Engineer: What surface does this antibody Fv cover on its target, a leucine rich repeat-containing protein from Ruminococcus albus?

The target sequence is MPSSLRELSAGAFANTSIKEIELPEGMTKIDDFAFAFSYQLEKVTLPDSIEEIDEGAFYSCPKLKEINVPEGLKKIRSNAFVKSGLSDEQKQAFFDKAEEVK

The starting Fv is VH: QVQLVQSGAEVKKPGSSVKVSCKASGGSIKDYIISWVRQAPGQGLEWMGGIILLLGRTNYAQKFQGRVTITADESTSTAYMELSSLRSEDTAVYYCARLYDYDESDSEPGAIVLDIWGQGTTVTVSS VL: QSALTQPASVSASPGQSITISCTGTSSDIGGSNSVSWYQQHPGKAPKLLIFDVSKRASGVSHRFSGSKSGNTASLTISGLQAEDEADYYCSSILYFTSVVFGTGTKVTVL

Here is the predicted structure of the unmutated complex.
């Protein structure tokens, strides 16, 4: 399996106009700013294989309201959702799930 | 009513450094993204880098990586750009500008754009 | 980062319309990236005219309009006036917060 299929590269969907995305099974990492400034993004479906969510991965996604917490989540940056549409409760669910919050 | 006011013109020798300031009047810069753009005489605009103050994160154009340092002091509402190892081709007008970012409370689609510009700081590098 | 390509100069008489092109790639203009236009008079800082491809900044005359098709964005100035004589730059946001500018177009009012 190509390594690019397991990680969503830094900035891969930054500044995009997508509204909804489902990440493929087997993906393990969402790199820095992968969805940053995605002003139209409303829903993200994460596979349970996601282990890491990095710096600012969803920075300034103001319409993002629907996202699941992946069962395999191990690490997340505390600034992953700054200026997102997620409630504090939704953000806390990610932080509570992760083994490490940086 | 926010304005970005920059420090005054500088004359520098090759090999030295310059540090240009950019102060927000009428408010705090803590929610800002501040970009630095330069323009050599008779030339176009060139993005150098910027800082997202909420994240404490800088991003530099590859051309300037290793020579530019961008910082901010929230207590004085001032951003700084320092360019080291100056050479004659660094002679330019240096601008700071706010990169506008969509607020999550806004009901309209957001935008990312340089909406407020400082007046510019002329840096002259001569031997 | 390659600059976006604009014509070096455009000229027209008062009252005419001009169009300035800004050509890039699918990764800067053609994709979902934001496109903006700036006006710069001699000795002054750039001024925002158009953002999000076609939206006018506050206080900008309706004589200015923007559009995009494929990898090319366009700024149109209708009813050309003497004060429109200036340099015009397009821009796009690359990866994250990186900004790429066009090469610039000098507009001369004849």
């Amino acid at each position: 399996m190509p390594s690019s299929l397991r990680e969503l590269s830094a900035g891969a969907f930054a500044n995009t106009s997508i509204k909804e995305i489902e990440l493929p099974e087997g993906m393990t990492k969402i790199d820095d700013f992968a969805f940053a400034f995605s002003y139209q993004l409303e829903k993200v479906t994460l596979p349970d294989s996601i282990e890491e969510i990095d710096e600012g991965a969803f920075y300034s996604c103001p319409k993002l309201k629907e996202i699941n917490v992946p069962e395999g989540l191990k690490k997340i940056r505390s600034n992953a959702f700054v200026k997102s549409g997620l409630s504090d409760e939704q953000k806390q669910a990610f932080f509570d799930k992760a083994e490490e919050v940086k | 009513q926010v304005q970005l006011v920059q420090s005054g013109a500088e004359v520098k020798k090759p090999g030295s450094s310059v540090k240009v300031s950019c102060k927000a009047s009428g408010g705090s810069i803590k929610d800002y993204i501040i970009s630095w753009v330069r323009q050599a005489p008779g030339q176009g605009l060139e993005w150098m880098g910027g800082i997202i103050l909420l994240l404490g994160r800088t991003n530099y154009a590859q051309k300037f990586q290793g020579r530019v340092t961008i910082t901010a002091d929230e207590s004085t509402s001032t951003a700084y750009m320092e360019l080291s190892s100056l050479r004659s081709e660094d002679t330019a007008v240096y601008y700071c500008a706010r990169l506008y970012d969509y607020d999550e409370s806004d009901s309209e689609p957001g935008a990312i754009v340089l909406d407020i510009w400082g007046q510019g700081t002329t840096v002259t590098v001569s031997s | 980062q390659s600059a976006l390509t604009q014509p070096a100069s455009v000229s027209a008489s008062p009252g005419q319309s001009i169009t300035i092109s800004c050509t890039g790639t699918s990764s800067d203009i053609g994709g979902s990236n934001s496109v903006s236009w700036y006006q710069q008079h001699p000795g002054k800082a750039p001024k925002l005219l158009i953002f999000d491809v076609s939206k006018r900044a506050s206080g900008v005359s309706h004589r200015f309009s923007g559009s995009k098709s494929g990898n090319t964005a366009s700024l149109t100035i209708s009813g050309l006036q003497a004060e429109d004589e200036a340099d015009y730059y397009c821009s796009s946001i690359l990866y994250f917060t990186s900004v790429v500018f066009g090469t610039g177009t000098k507009v001369t009012v004849l």

Analyst: It covers a patch of loops, with aromatic target residues F33, F37, Y39 and Y59 among charged ones such as D32, E55 and K83. Numbering is sequential along each chain. The structures and binding effects are all computed rather than measured, so they may be mistaken. Each design is built on and compared with the current lead, initially the starting Fv.

Engineer: What does the replacement light S32T do in CDR-L1?

Analyst: The predicted effect is neutral. Serine has no stable target contact, and threonine only grazes target N15, so the extra methyl seems to find little to do. The starting Fv remains the current lead.

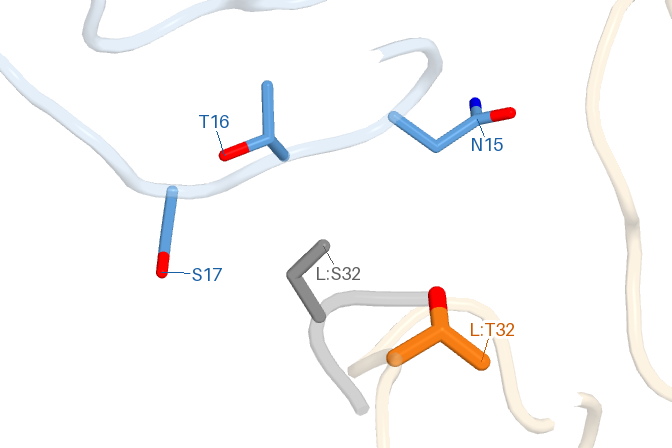
Light S32T near target N15, T16 and S17, with the old side chain gray, the new one orange and the target blue. Only one of the repeated predictions is pictured each time, with dashes for its possible hydrogen bonds; some don't hold up in repeat predictions, and the text doesn't count them.

Engineer: What about heavy I112W in CDR-H3?

Analyst: It comes out neutral in the prediction, so isoleucine stays. Both residues rest on target F37, and tryptophan adds packing and a hydrogen bond with target N15. However, the pose shifts. Other heavy residues gain packing, while heavy D101 loses its hydrogen bond to target S60 and its salt bridge to target K83. Gains and losses may cancel.

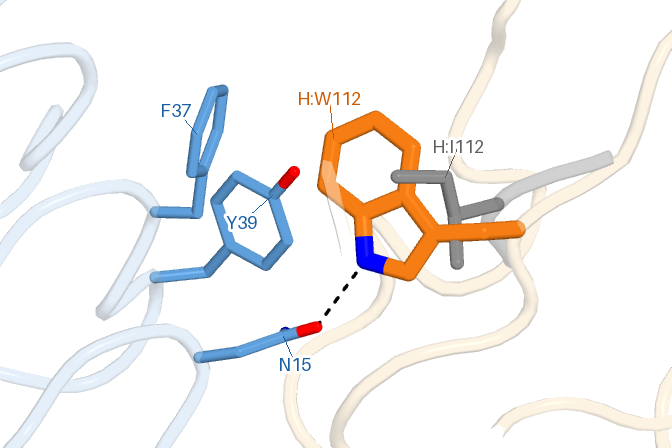
Heavy I112W with target N15, F37 and Y39, the old binder overlaid on the new pose.

Engineer: And heavy I52F in CDR-H2?

Analyst: That has a negative predicted effect and is dropped. The ring meets target Y59, as isoleucine does, but neighbouring heavy I33, L54 and L55 lose packing on target F37, K83 and Y59, respectively. Despite gains elsewhere, the bulkier residue seems to crowd its neighbours.

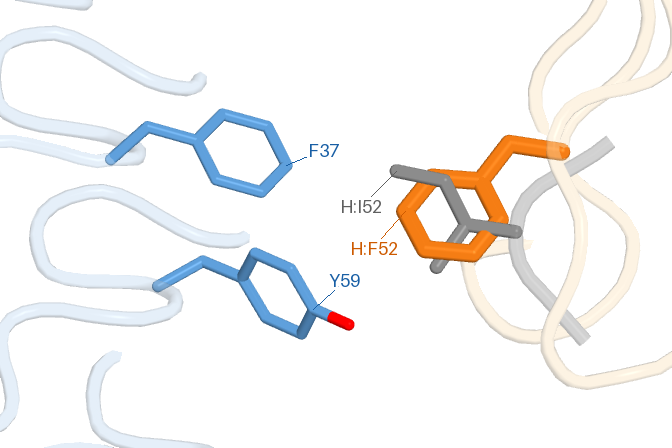
Heavy I52F beside target F37 and Y59.

Engineer: Suppose heavy D31V in CDR-H1 comes with light F96L in CDR-L3?

Analyst: The predicted effect is strongly negative, and neither is kept. In the current lead, heavy D31 has no lasting target contact, while light F96 lies against target F33 and F37. The new design has no reliable pose, so I can't describe its contacts or separate the two replacements.

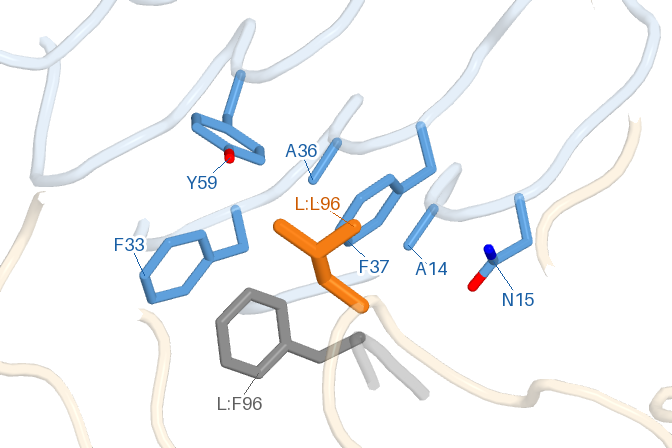
Light F96L near target F33 and F37, the variant overlaid on the earlier pose.

Engineer: How does light Y95F fare in CDR-L3?

Analyst: Neutral is the prediction, and tyrosine stays. Either ring lies over target A10 and G11. Such small residues leave a flat surface suited to a ring, and the hydroxyl appears dispensable.

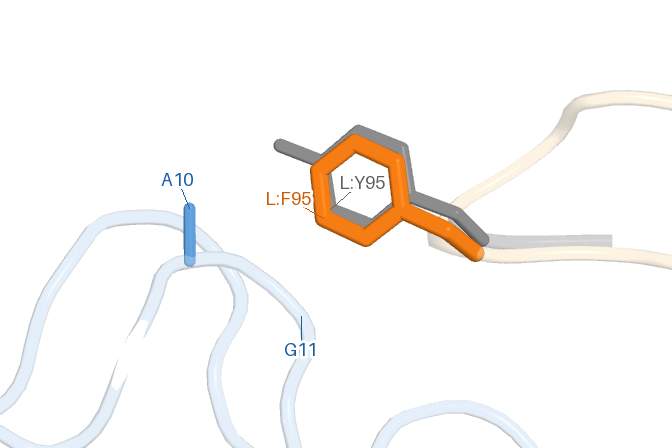
Light Y95F against target A10 and G11.

Engineer: What happens with heavy I33F in CDR-H1?

Analyst: The effect is predicted to be negative, leaving the current lead unchanged. Phenylalanine keeps isoleucine's contact with target F37 and also reaches target Y59. But heavy I52 loses that same tyrosine, and heavy Y102 loses its backbone hydrogen bond to target Y39. The ring may displace useful contacts in making its own.

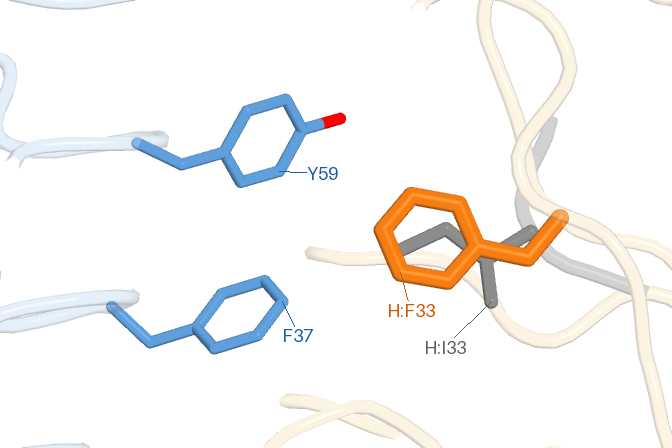
Heavy I33F with target F37 and Y59.

Engineer: What of heavy G110S in CDR-H3 together with light F96L?

Analyst: The pair has a positive predicted effect and becomes the current lead. Heavy 110 only brushes target Y39, before and after. Light L96 keeps target F33 but gives up F37. Heavy D101 gains packing on target Y39 and light I93 a backbone hydrogen bond to target N15, while heavy Y102 lets go of target Y39 and P62.

Serine is less flexible than glycine and might steady the loop, though neither replacement is isolated here. The earlier setback with light F96L could reflect either heavy D31V or the absence of this serine.

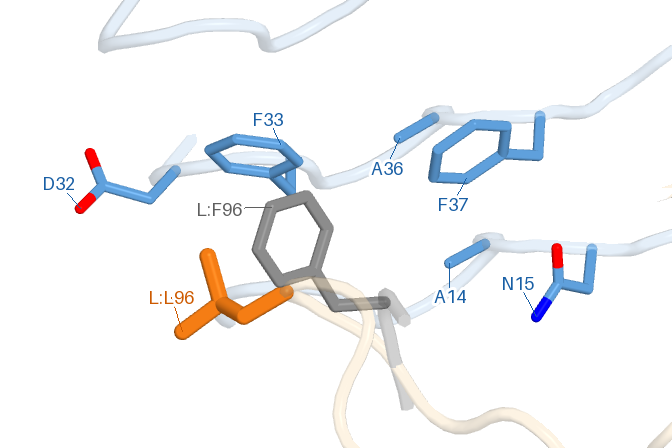
Light F96L near target N15, F33 and F37.

Engineer: How about heavy L55Q in CDR-H2 plus light I93Q in CDR-L3?

Analyst: Together their predicted effect is strongly negative, so both are discarded. Heavy L55 normally nestles among target F33, Y59, N79 and V82, and light I93 bonds through its backbone to target N15. No trustworthy pose emerges with the glutamines. A polar amide may suit leucine's largely hydrophobic site poorly, but either replacement could be responsible.

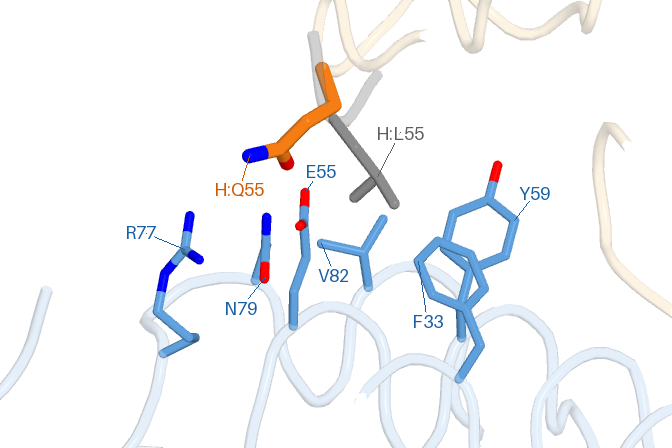
Heavy L55Q among target F33, Y59, N79 and V82, the variant overlaid on the earlier pose.

Engineer: What does light L96D do in CDR-L3?

Analyst: Its predicted effect is positive, making this design the current lead. Leucine touches target F33, whereas aspartate has no persistent target contact. Light Y95 now reaches target F33, and light I93 loses its bond to target N15. A smaller polar residue may leave room for the tyrosine, but the contacts don't fully explain the gain, especially with acidic target D32 nearby.

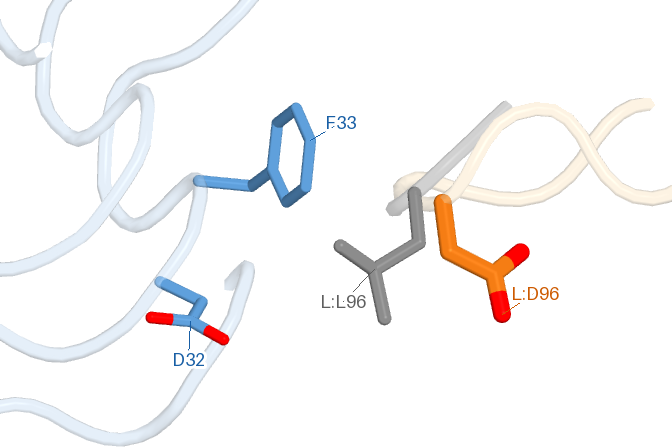
Light L96D near target D32 and F33.

Engineer: And heavy Y102F in CDR-H3 with light Y95T?

Analyst: The prediction is a large negative effect, and neither carries forward. In the current lead, heavy Y102 again touches target Y39 and P62, and its backbone bonds to target K83; phenylalanine keeps none of this. Light 95 leaves target A10, G11 and F33 for S17, and heavy R57 loses packing on target E55. Threonine may be too small to cover the flat patch, though both positions change at once.

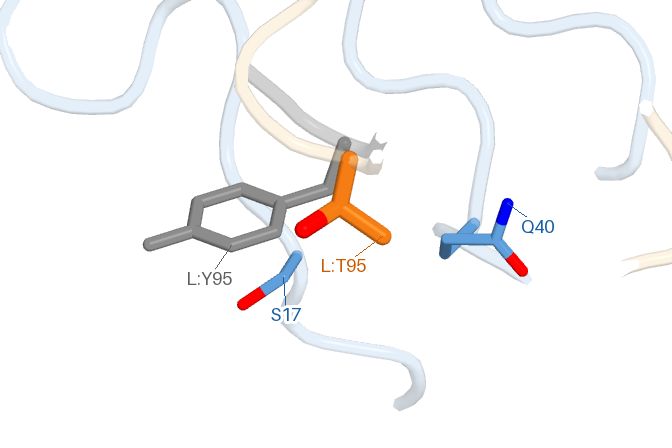
Light Y95T near target S17 and Q40, the old binder overlaid on the new pose.

Engineer: What about heavy D103F, also in CDR-H3?

Analyst: Negative, by the prediction, so aspartate stays. It only skims target K83, and phenylalanine only skims target Y39 and K63. Light Y95 gains target A14, but heavy D101 loses its hydrogen bond to target Y39 and heavy P109 its packing there. The ring probably disturbs the loop without finding a pocket, and it removes a negative charge near lysines.

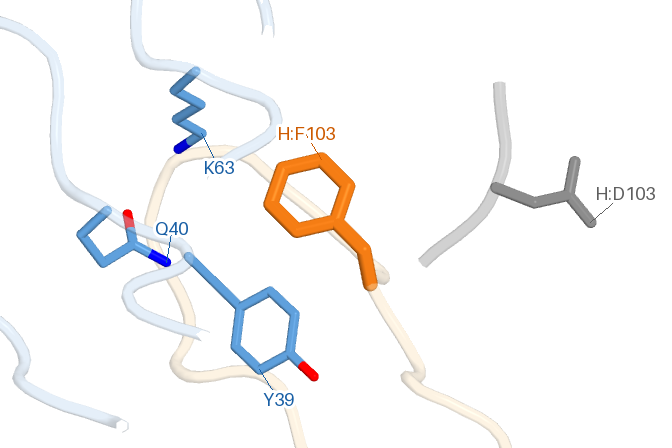
Heavy D103F near target Y39, Q40 and K63, the old binder overlaid on the new pose.

Engineer: How does heavy Y102M compare?

Analyst: The current lead stands, since the predicted effect is neutral. Methionine retains none of tyrosine's contacts with target Y39, P62 and K83, so these appear expendable. That points toward light Y95T as the costlier half of the earlier pair, although methionine is an imperfect stand-in for phenylalanine.

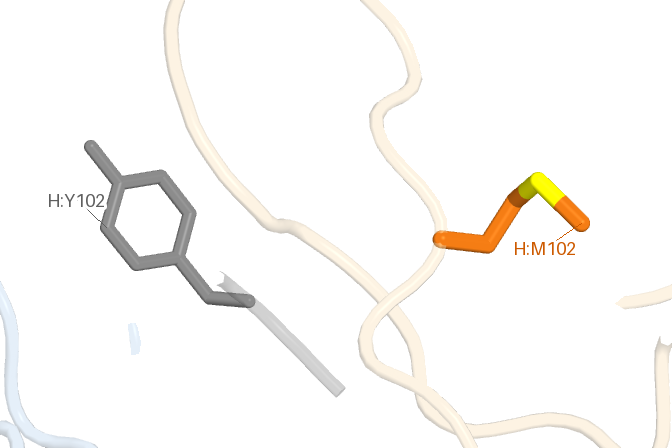
Heavy Y102M, the old binder overlaid on the new pose, with no target residue close enough to draw.

Engineer: What if heavy S110G restores the original glycine?

Analyst: A strongly negative effect is predicted, and serine is retained. Serine grazes target Y39 and glycine grazes target P62, but the binder adopts a different pose. Such faint contacts suggest an indirect role, perhaps in shaping CDR-H3. The starting Fv manages with glycine, so the need for serine may depend on having lost light F96.

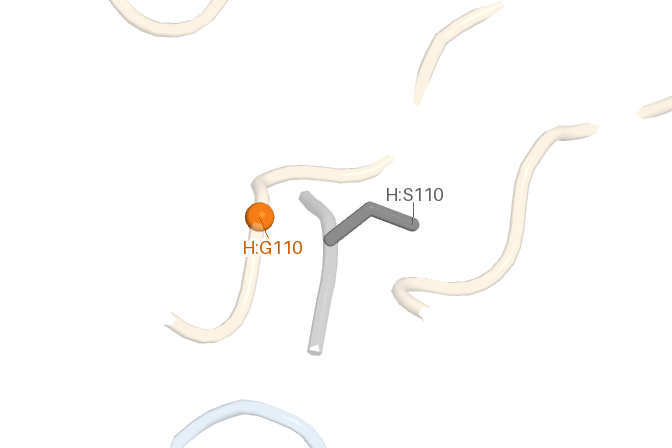
Heavy S110G, the old binder overlaid on the new pose, with no target residue close enough to draw.

Engineer: What comes of heavy I33V with light Y95V?

Analyst: This design is set aside, its predicted effect being strongly negative. Heavy 33 goes from resting on target F37 to barely reaching target Y59. Light V95 touches target G11 and A14 but loses A10 and F33. Both side chains shrink and may leave gaps, so I can't assign the loss to one.

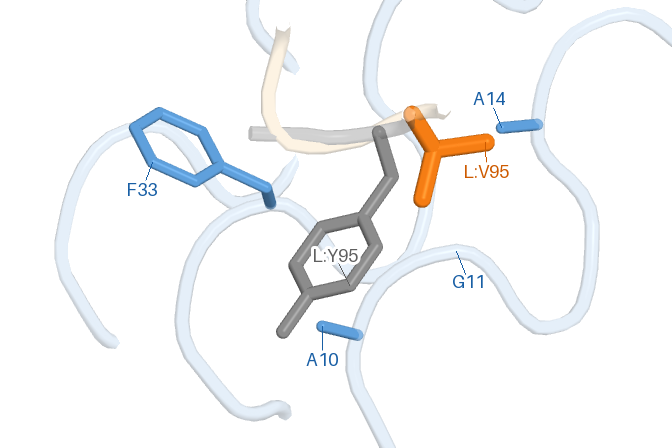
Light Y95V with target A10, G11, A14 and F33.

Engineer: And heavy L55F in CDR-H2?

Analyst: Here the predicted effect is positive, and the design takes over as the current lead. Phenylalanine keeps leucine's contacts with target F33, Y59, N79 and V82 and extends to E55 and G56. Target Y59 also trades heavy I52 for heavy I33. The broader ring seems to fill available space, including that above the glycine, while staying hydrophobic.

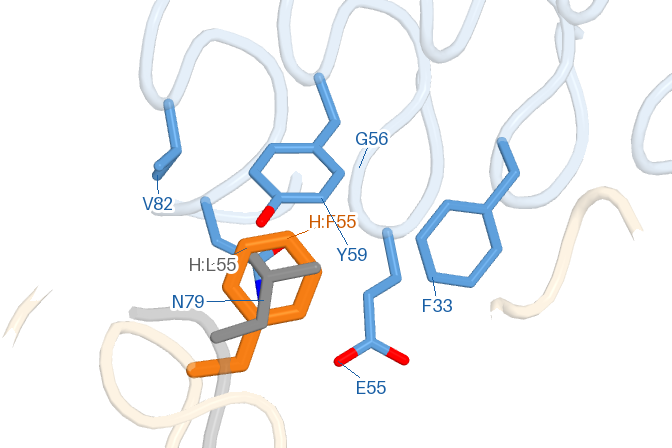
Heavy L55F among target F33, E55, G56, Y59, N79 and V82.

Engineer: What does heavy D101N do in CDR-H3?

Analyst: It has a large negative predicted effect, so aspartate remains. Aspartate packs against and hydrogen bonds to target Y39, and forms a salt bridge with target K83. Asparagine hardly touches either, and heavy P109 also loses target Y39. Since the two side chains are similar in size, the charge probably anchors this loop.

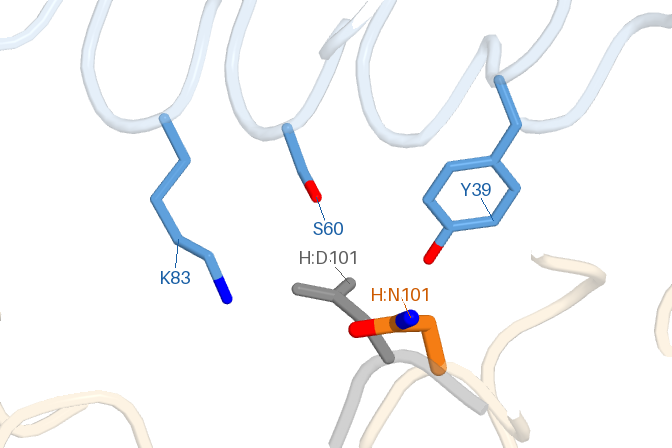
Heavy D101N near target Y39, S60 and K83.

Engineer: How about heavy I112L in CDR-H3?

Analyst: The effect is strongly negative in the prediction, and isoleucine is kept. Both touch target F37, but other contacts rearrange. Heavy I33 moves from target Y59 to F37, heavy F55 loses target V82, and heavy R57 loses packing on target E55, while heavy E108 and light Y95 gain contacts. Leucine's different branching may alter the fit. Tryptophan is tolerated in the starting Fv, however, so there is no simple shape rule.

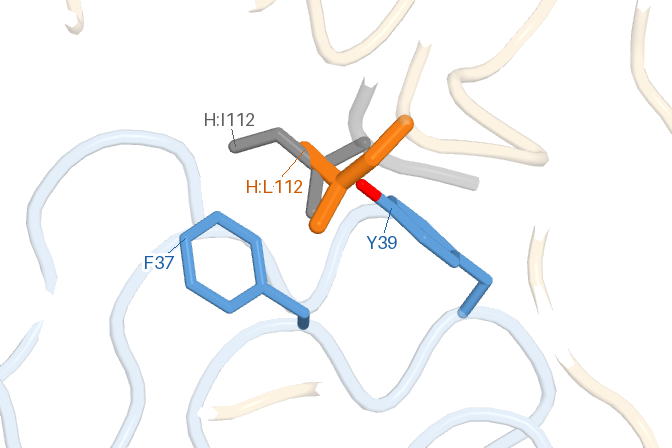
Heavy I112L beside target F37 and Y39.

Engineer: Which design is best overall?

Analyst: The current lead, carrying heavy L55F, heavy G110S and light F96D. Its predicted effect relative to the start is strongly positive, and its modelled interface is confident.

Its sequence is VH: QVQLVQSGAEVKKPGSSVKVSCKASGGSIKDYIISWVRQAPGQGLEWMGGIILLFGRTNYAQKFQGRVTITADESTSTAYMELSSLRSEDTAVYYCARLYDYDESDSEPSAIVLDIWGQGTTVTVSS VL: QSALTQPASVSASPGQSITISCTGTSSDIGGSNSVSWYQQHPGKAPKLLIFDVSKRASGVSHRFSGSKSGNTASLTISGLQAEDEADYYCSSILYDTSVVFGTGTKVTVL

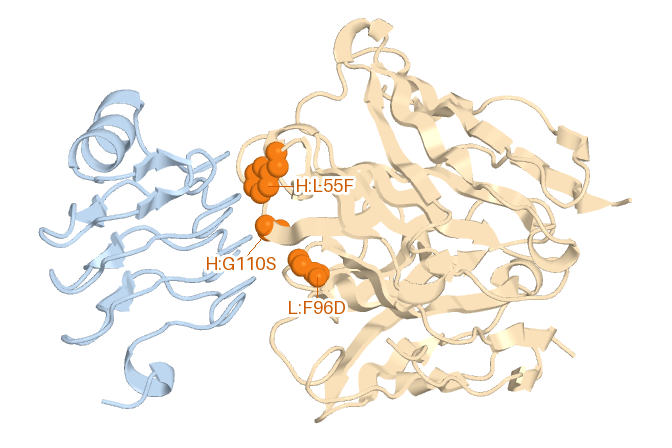
The final complex, with the target pale blue, the binder pale orange and side chains that differ from the start as orange spheres.

Engineer: So what does this target want from a binder?

Analyst: The predictions favor an aromatic ring at heavy 55, in the site around target F33, Y59 and V82, and a negative charge at heavy 101, facing target Y39 and K83. They favor isoleucine at heavy 33, 52 and 112 against the target's rings, and probably an aromatic residue at light 95 over target A10 and G11. Heavy S110 and light D96 seem to help indirectly. Salt bridges from heavy R57 to target E55 and heavy E108 to target K63 also appear in the modelled interface, though neither position is varied.

The predictions disfavor phenylalanine at heavy 33, 52 or 103, asparagine at heavy 101, leucine at heavy 112, and glycine at heavy 110 once light F96 is gone. Small residues at light 95 and glutamine at heavy 55 look risky too, though that evidence comes only from paired replacements.